Client: The target is the cell shape determination protein CcmA from Gammaproteobacteria: MSIEHGKIEGDIEITSEFKMHGMFTGNVTVKQGGHLILHGMAAKSLTVEPGAVVEVPGMVTGNVVNNGGTLHIAGTVSGQVIENSGETNISENAALG

The starting minibinder is: SEEEEARRLFERSARLLRRLARKRGADESVVELLLRIFRESAGNRKVVLNFMGFVYYYILTGRPGDAPHEEVTARFEKELAEEEAAQ

Backbone model:
């Protein structure tokens, strides 16, 4: 389990358990084996690949794209939520752009 | 329009948040970075209020993201309304 409270610059691929309380400044891709809990924010887009698990209690200012993983959005997505495949659950109180 | 209302809300909210950050000694550079990012994505009122609640919570606690934002966002919205009523 990785826990981050700071700023991570640039695009990143996540392949393990990761709890983010800070900011991703680039695009985030969560791959097979990855489990991201984003309490903080992603300043660009977030992509969920097959076999990934992603929870967004925080914020994404770009798009969230589910290409085959398990995605739960409880917070805010300012861009689009694109459900190509996989399972996407959007909480009733989520704020979508 | 909804977009115009969202932009006006953003600008009023940002002004209050900058003042609060200064008063509380919060890291103003972080607040400015967040506001810059959120401005480019602020398309409707609900999204804007959630962004402002996030920044407001950061100013109050030094912590991004973890707390239930609806309570914090509601408090910010009330404070903003009170400030505007006093104008």
């Amino acid at each position: 389990m990785s826990i981050e409270h700071g700023k991570i610059e640039g695009d990143i691929e996540i392949t393990s358990e990761f709890k983010m309380h800070g900011m991703f400044t680039g695009n985030v891709t969560v791959k097979q084996g990855g489990h991201l809990i984003l309490h903080g924010m992603a300043a660009k887009s977030l992509t969920v690949e097959p076999g990934a698990v992603v929870e967004v209690p925080g914020m994404v200012t770009g798009n969230v794209v589910n290409n085959g993983g398990t995605l739960h959005i409880a917070g805010t997505v300012s861009g689009q939520v694109i459900e190509n495949s996989g399972e996407t659950n959007i909480s009733e109180n989520a704020a979508l752009g | 329009s909804e977009e115009e209302e969202a932009r006006r809300l953003f600008e009023r909210s940002a002004r209050l948040l900058r003042r609060l950050a200064r008063k509380r000694g919060a890291d103003e550079s972080v607040v400015e970075l967040l506001l810059r990012i959120f401005r480019e994505s602020a398309g409707n009122r609900k999204v804007v209020l959630n962004f402002m609640g996030f920044v407001y919570y950061y100013i109050l606690t030094g912590r991004p993201g973890d707390a239930p934002h609806e309570e914090v966002t509601a408090r910010f919205e009330k404070e903003l309304a009170e400030e505007e009523a006093a104008q």

Consultant: Every structure here, and every gain, loss or tie, is computed rather than measured.

Client: What happens with K46Y and F54Y in the binder?

Consultant: The pair comes out behind the starting design, our reference, in the prediction. On helix 3, K46 hydrogen-bonds to the backbone of target A94 and rests against A95, whereas Y46 makes no lasting contact. Y54 keeps target M59 and trades G40 for M41, so the lost bond is the likelier cost.

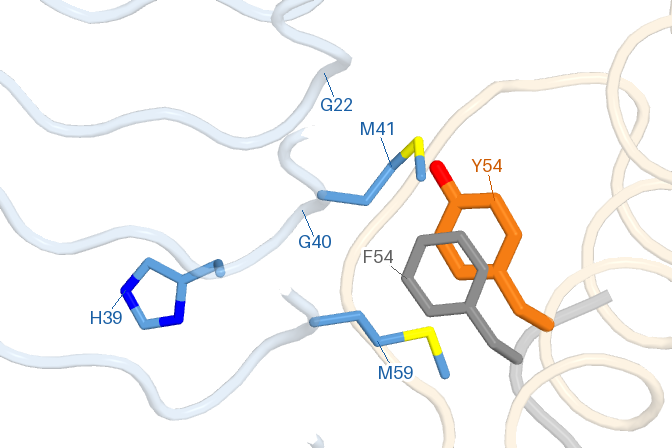
F54Y near target G40, M41 and M59, with the old side chain gray, the new one orange and target residues blue. Only one of the repeated predictions is pictured each time, with dashes for its possible hydrogen bonds; a bond that most other predictions lack is treated as absent in the text.

Client: And F51L with D66Y?

Consultant: They are predicted to destabilize the complex. The smaller L51 keeps target M59 but loses T61. Loop residue D66 gives up its hydrogen bond to target H21, and tyrosine only grazes that area, although binder G65 gains a backbone bond to target G40.

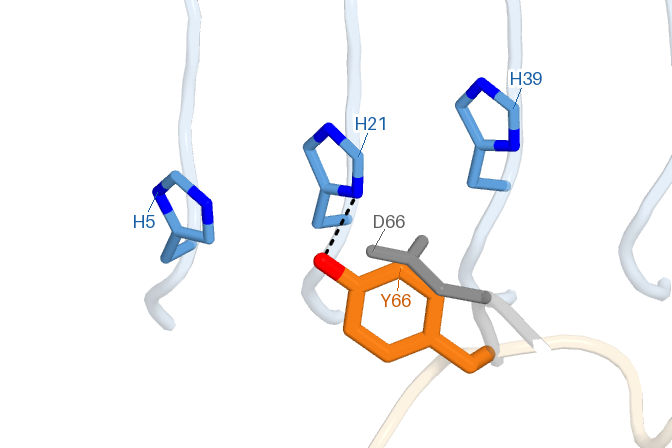
D66Y near target H5, H21 and H39, with the old binder laid onto the new pose.

Client: How about L34V and D66L?

Consultant: This step falls far behind in the prediction. V34, on helix 2, sits closer against target M23 and M41, but leucine cannot replace D66's hydrogen bond. Binder N44 and K46 also lose their bonds to the target backbone at L96 and A94.

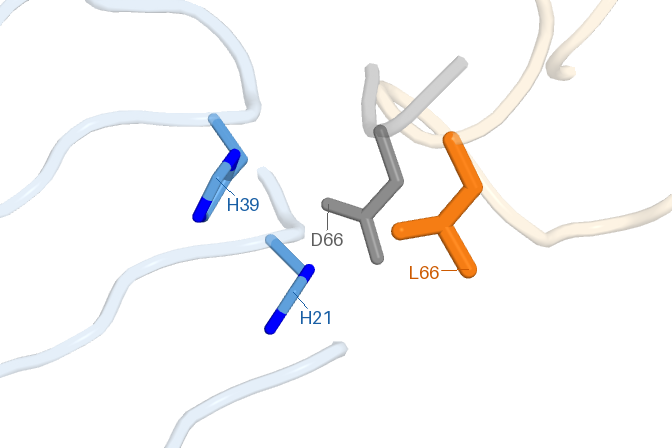
D66L beside target H21 and H39.

Client: What do F38W and V47M do?

Consultant: They are predicted to destabilize the complex greatly. W38 leaves target M41 and reaches T76 and S78, while M47 moves from target T76 and A95 to S78 and G97. Binder N44 loses its backbone partner too, so the bulkier side chains may displace the binder.

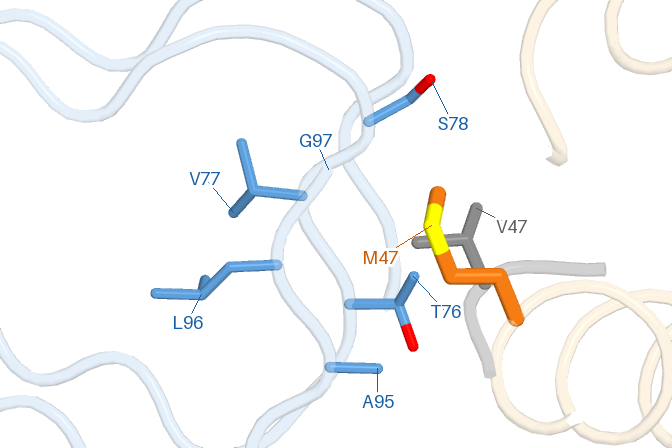
V47M among target T76, S78, A95 and G97.

Client: What about F51N with D66S?

Consultant: The prediction puts it far behind. Short, polar N51 hardly reaches the target, plausibly leaving a gap where phenylalanine covers M59 and T61. S66 bonds backbone to backbone with target H39, but the bond to H21 is gone.

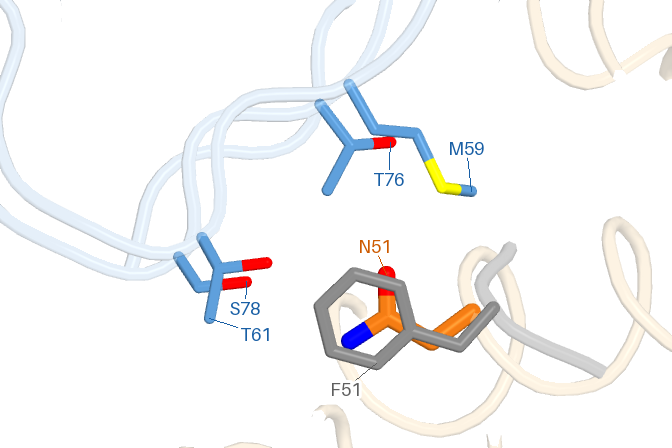
F51N facing target M59, T61, T76 and S78.

Client: And N44S, K46H, F51H and D66E together?

Consultant: They come out far behind in the prediction. The four original residues supply three hydrogen bonds and the cover over target M59 and T61. The variant has no reliable bound arrangement, so its contacts cannot tell us which substitution matters.

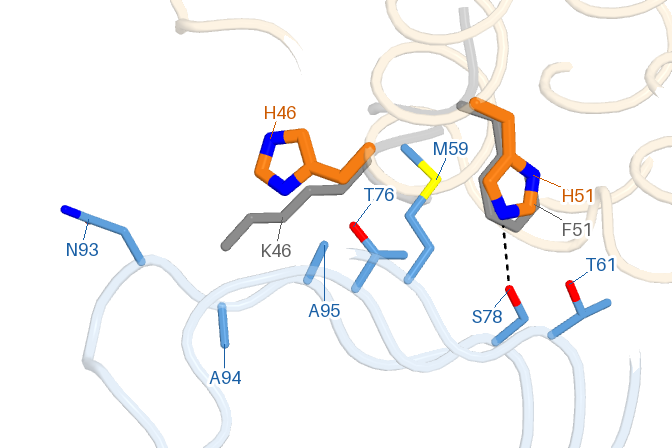
F51H and K46H with target M59, T61, A94 and A95.

Client: How do K46N and P64R fare?

Consultant: A large destabilization is predicted. Asparagine seems too short to make lysine's bond to target A94, and only brushes A95. In the loop, R64 is as marginal near target H21 as proline is.

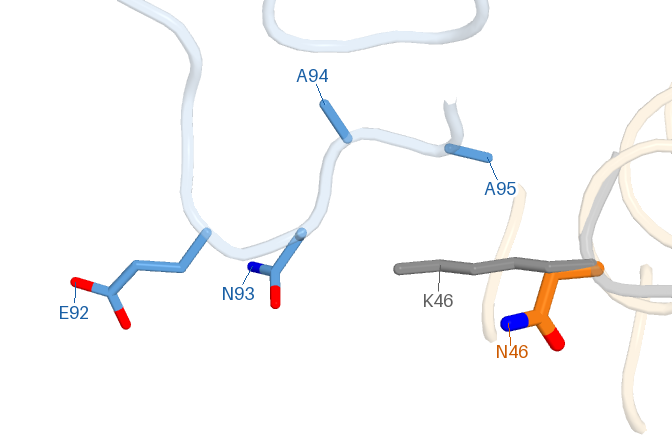
K46N near target N93, A94 and A95.

Client: What comes of F38P and N50M?

Consultant: The design lands far behind in the prediction. Proline removes the ring lying on target M41, M59 and T61, and may distort helix 2. M50 cannot reproduce N50's hydrogen bond to target T76.

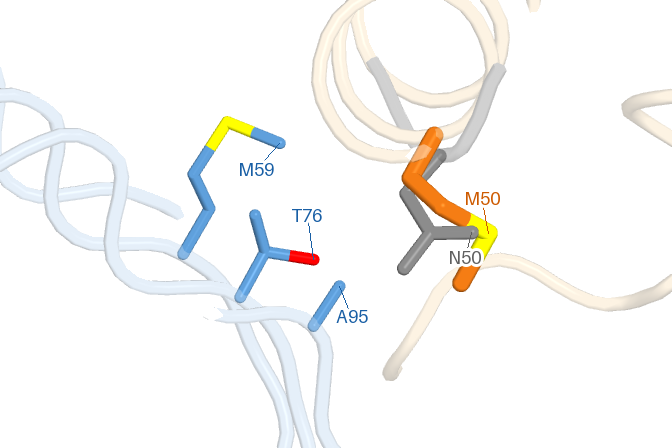
N50M beside target M59, T76 and A95.

Client: And L33V, I37V, A42Q and F51L?

Consultant: The set is predicted to destabilize the complex. V33 meets target M23, V37 retains target A43 and T61, and Q42 skims target S78. L51 again loses target T61, so reduced nonpolar coverage is a possible cause.

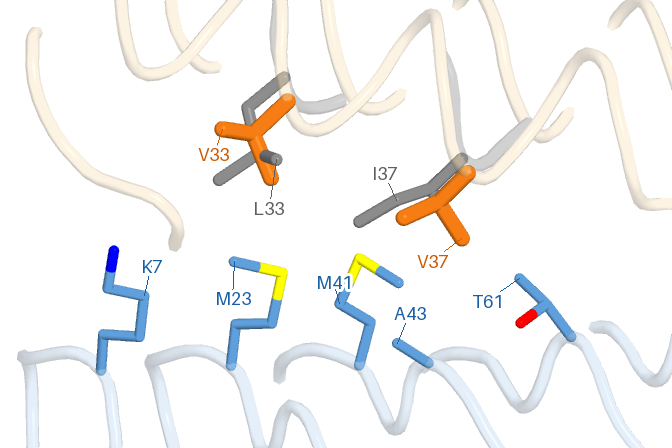
I37V and L33V with target K7, M23, A43 and T61.

Client: What about L33E with P64L?

Consultant: This pair comes out ahead in the prediction and becomes the reference. Both original residues scarcely meet the target. Now E33's negative charge forms a salt bridge with target K7, and L64 lies against target G22, where the lack of a side chain leaves room. Either or both could account for the gain.

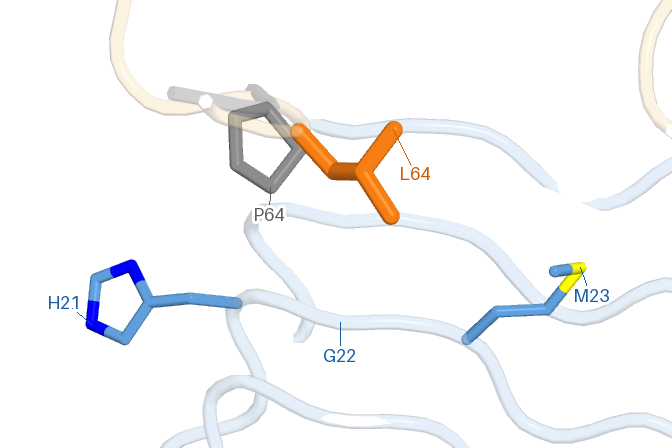
P64L beside target H21, G22 and M23.

Client: How do L34I, I37A, K46R and D66G compare?

Consultant: They come out behind the new reference in the prediction. I34 meets target M23 and M41, R46 preserves lysine's contacts, and G66 exchanges target H21 for a backbone bond to H39. Small A37 loses target M41 and T61, and binder F38 leaves its usual patch, which suggests thinner packing is the cost.

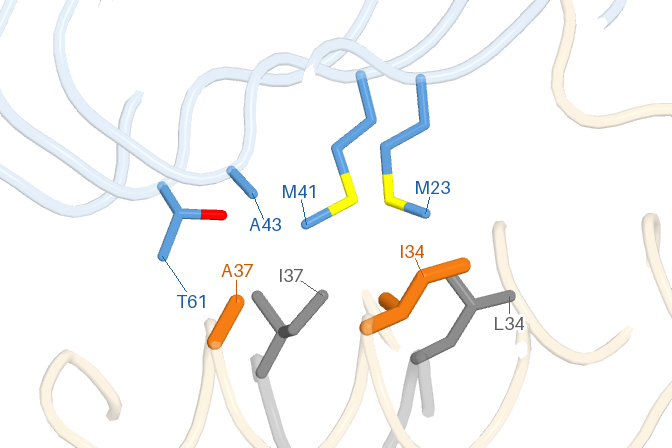
I37A and L34I with target M23, M41, A43 and T61.

Client: And D66L with V72R?

Consultant: The prediction is about level, so the reference stays. L66 loses the bond to target H21, but binder G65 picks one up, and R72 comes faintly within reach of target H39 and M59. D66 thus appears dispensable in this setting.

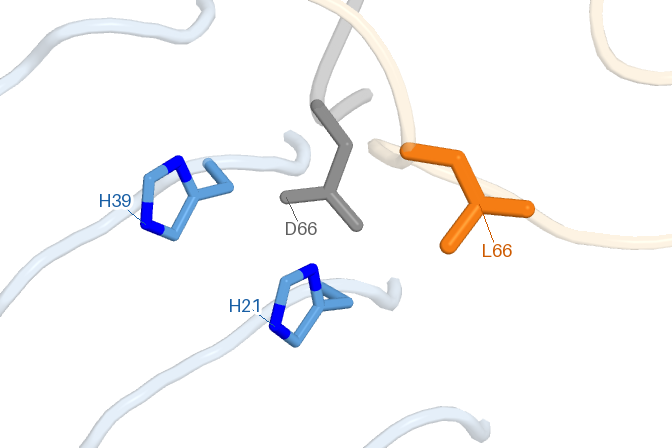
D66L near target H21 and H39.

Client: What happens with L34M, R36E, H69Q and V72R?

Consultant: They are predicted to stabilize the complex, and all four carry forward. On helix 4, H69 only grazes the target, while Q69 hydrogen-bonds to T76 and to the backbone of G75, T76 and N93. M34 settles on target M41; E36 and R72 make little or no contact, and binder F38 loses its packing. Glutamine's network is the most plausible contributor, though it is not isolated.

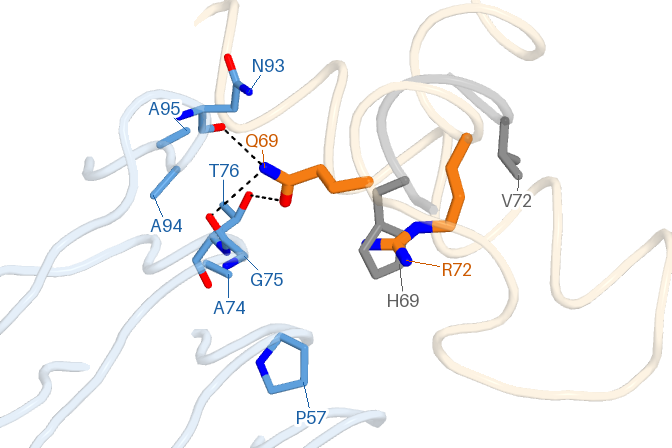
H69Q and V72R near target P57, G75, T76 and N93.

Client: And F38I with Q69L?

Consultant: The prediction leaves this far behind. L69 still rests on target G75, but has no amide to sustain the hydrogen bonds, and binder E70 loses target N93. Position 38 goes from marginal contact to none, which points mainly to 69.

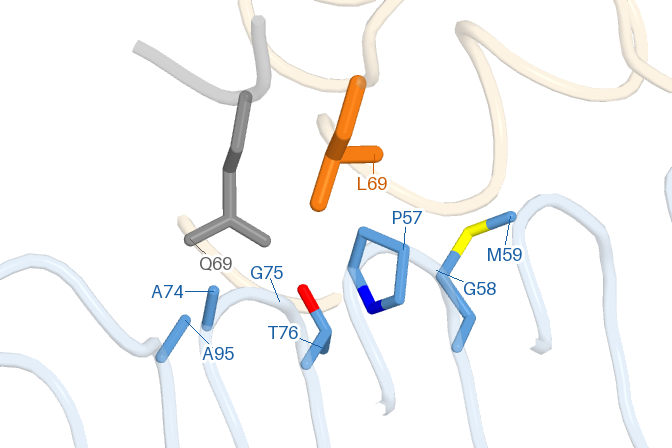
Q69L beside target A74, G75 and T76.

Client: What about F54L and Q69R?

Consultant: They are predicted to destabilize the complex considerably. Leucine only skims the target surface where F54 covers G40, M41 and M59. R69 bonds to the target backbone at A74 and N93, but loses the bonds to G75 and T76. Both changes may cost something.

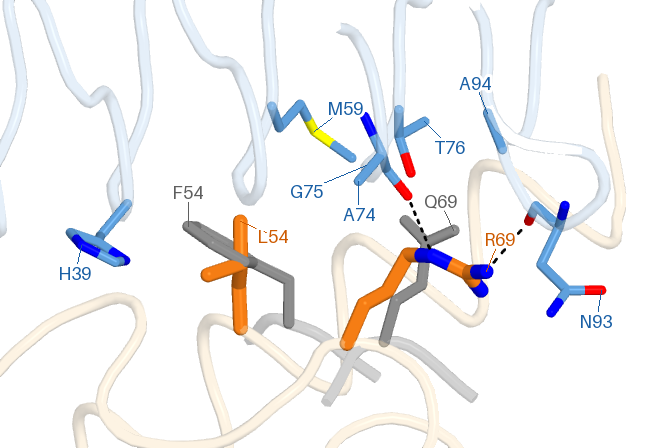
Q69R and F54L with target M59, A74, T76 and N93.

Client: How do S29D and F51Q turn out?

Consultant: Ahead in the prediction, making this the reference. Position 29 stays clear of the target. Q51 keeps phenylalanine's contact with target M59 and adds a hydrogen bond to S78, a reach the shorter asparagine apparently lacks. Binder S41 also bonds to target S78, and F38 returns to target M41 and M59.

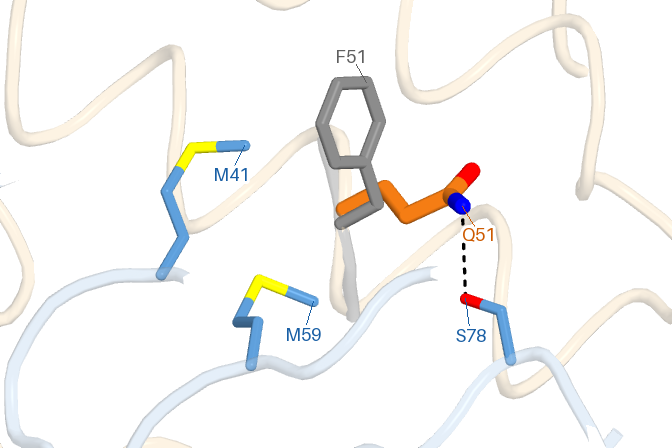
F51Q with target M41, M59 and S78.

Client: And N44S with Q69N?

Consultant: Destabilization is predicted. S44 loses the bond to target L96's backbone, and N69 keeps its bonds to target T76 and N93 but misses the one to G75. Both side chains may simply be too short.

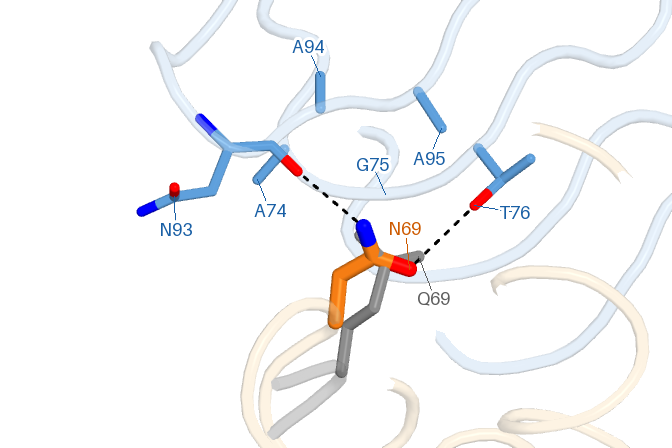
Q69N beside target G75, T76 and N93.

Client: What do E33I and L64Y give?

Consultant: They come out behind in the prediction. Y64 spreads beyond target G22 onto H21 and M23, but uncharged I33 forfeits the salt bridge to target K7. The wider contact seems not to repay that loss.

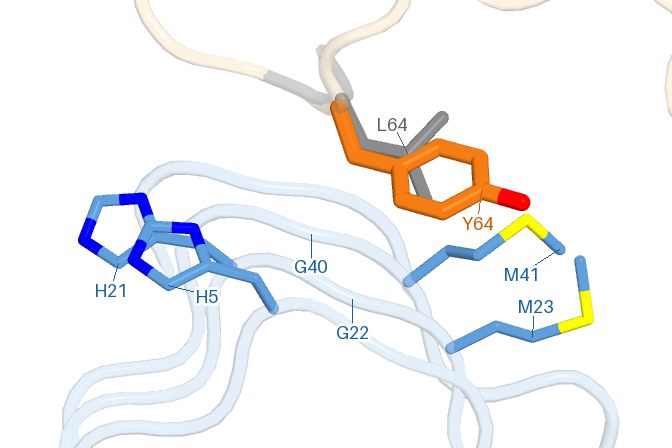
L64Y against target H21, G22 and M23.

Client: Which design is best overall?

Consultant: The one carrying S29D, L33E, L34M, R36E, F51Q, P64L, H69Q and V72R. It comes out far ahead of the start in the prediction, with a confidently modelled interface.

Its sequence is: SEEEEARRLFERSARLLRRLARKRGADEDVVEEMLEIFRESAGNRKVVLNQMGFVYYYILTGRLGDAPQEERTARFEKELAEEEAAQ

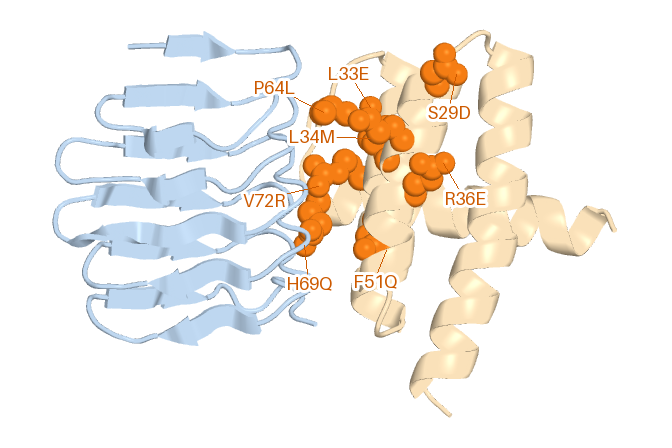
The whole final complex, with the target pale blue, the binder pale orange and side chains that differ from the start as orange spheres.

Client: What does this target want from a binder?

Consultant: The predictions favor nonpolar cover over its methionines, surrounded by polar side chains long enough to reach their partners. Binder M34, I37, F38 and F54 cover the patch around target M23, M41 and M59, with compact V47 against target T76 and L64 against target G22.

Around these, they favor an acid at binder 33 for target K7, glutamine at 51 for target S78, and glutamine at 69 for target G75, T76 and N93. Binder N44 and K46 hold the target backbone at L96 and A94, while N50 bonds to target T76.

They disfavor shrinking 37 or 54, proline or extra bulk at 38, and shortening or removing the hydrogen-bonding groups at 44, 46, 50 and 69. Since every step combines substitutions, these preferences for single positions remain inferences.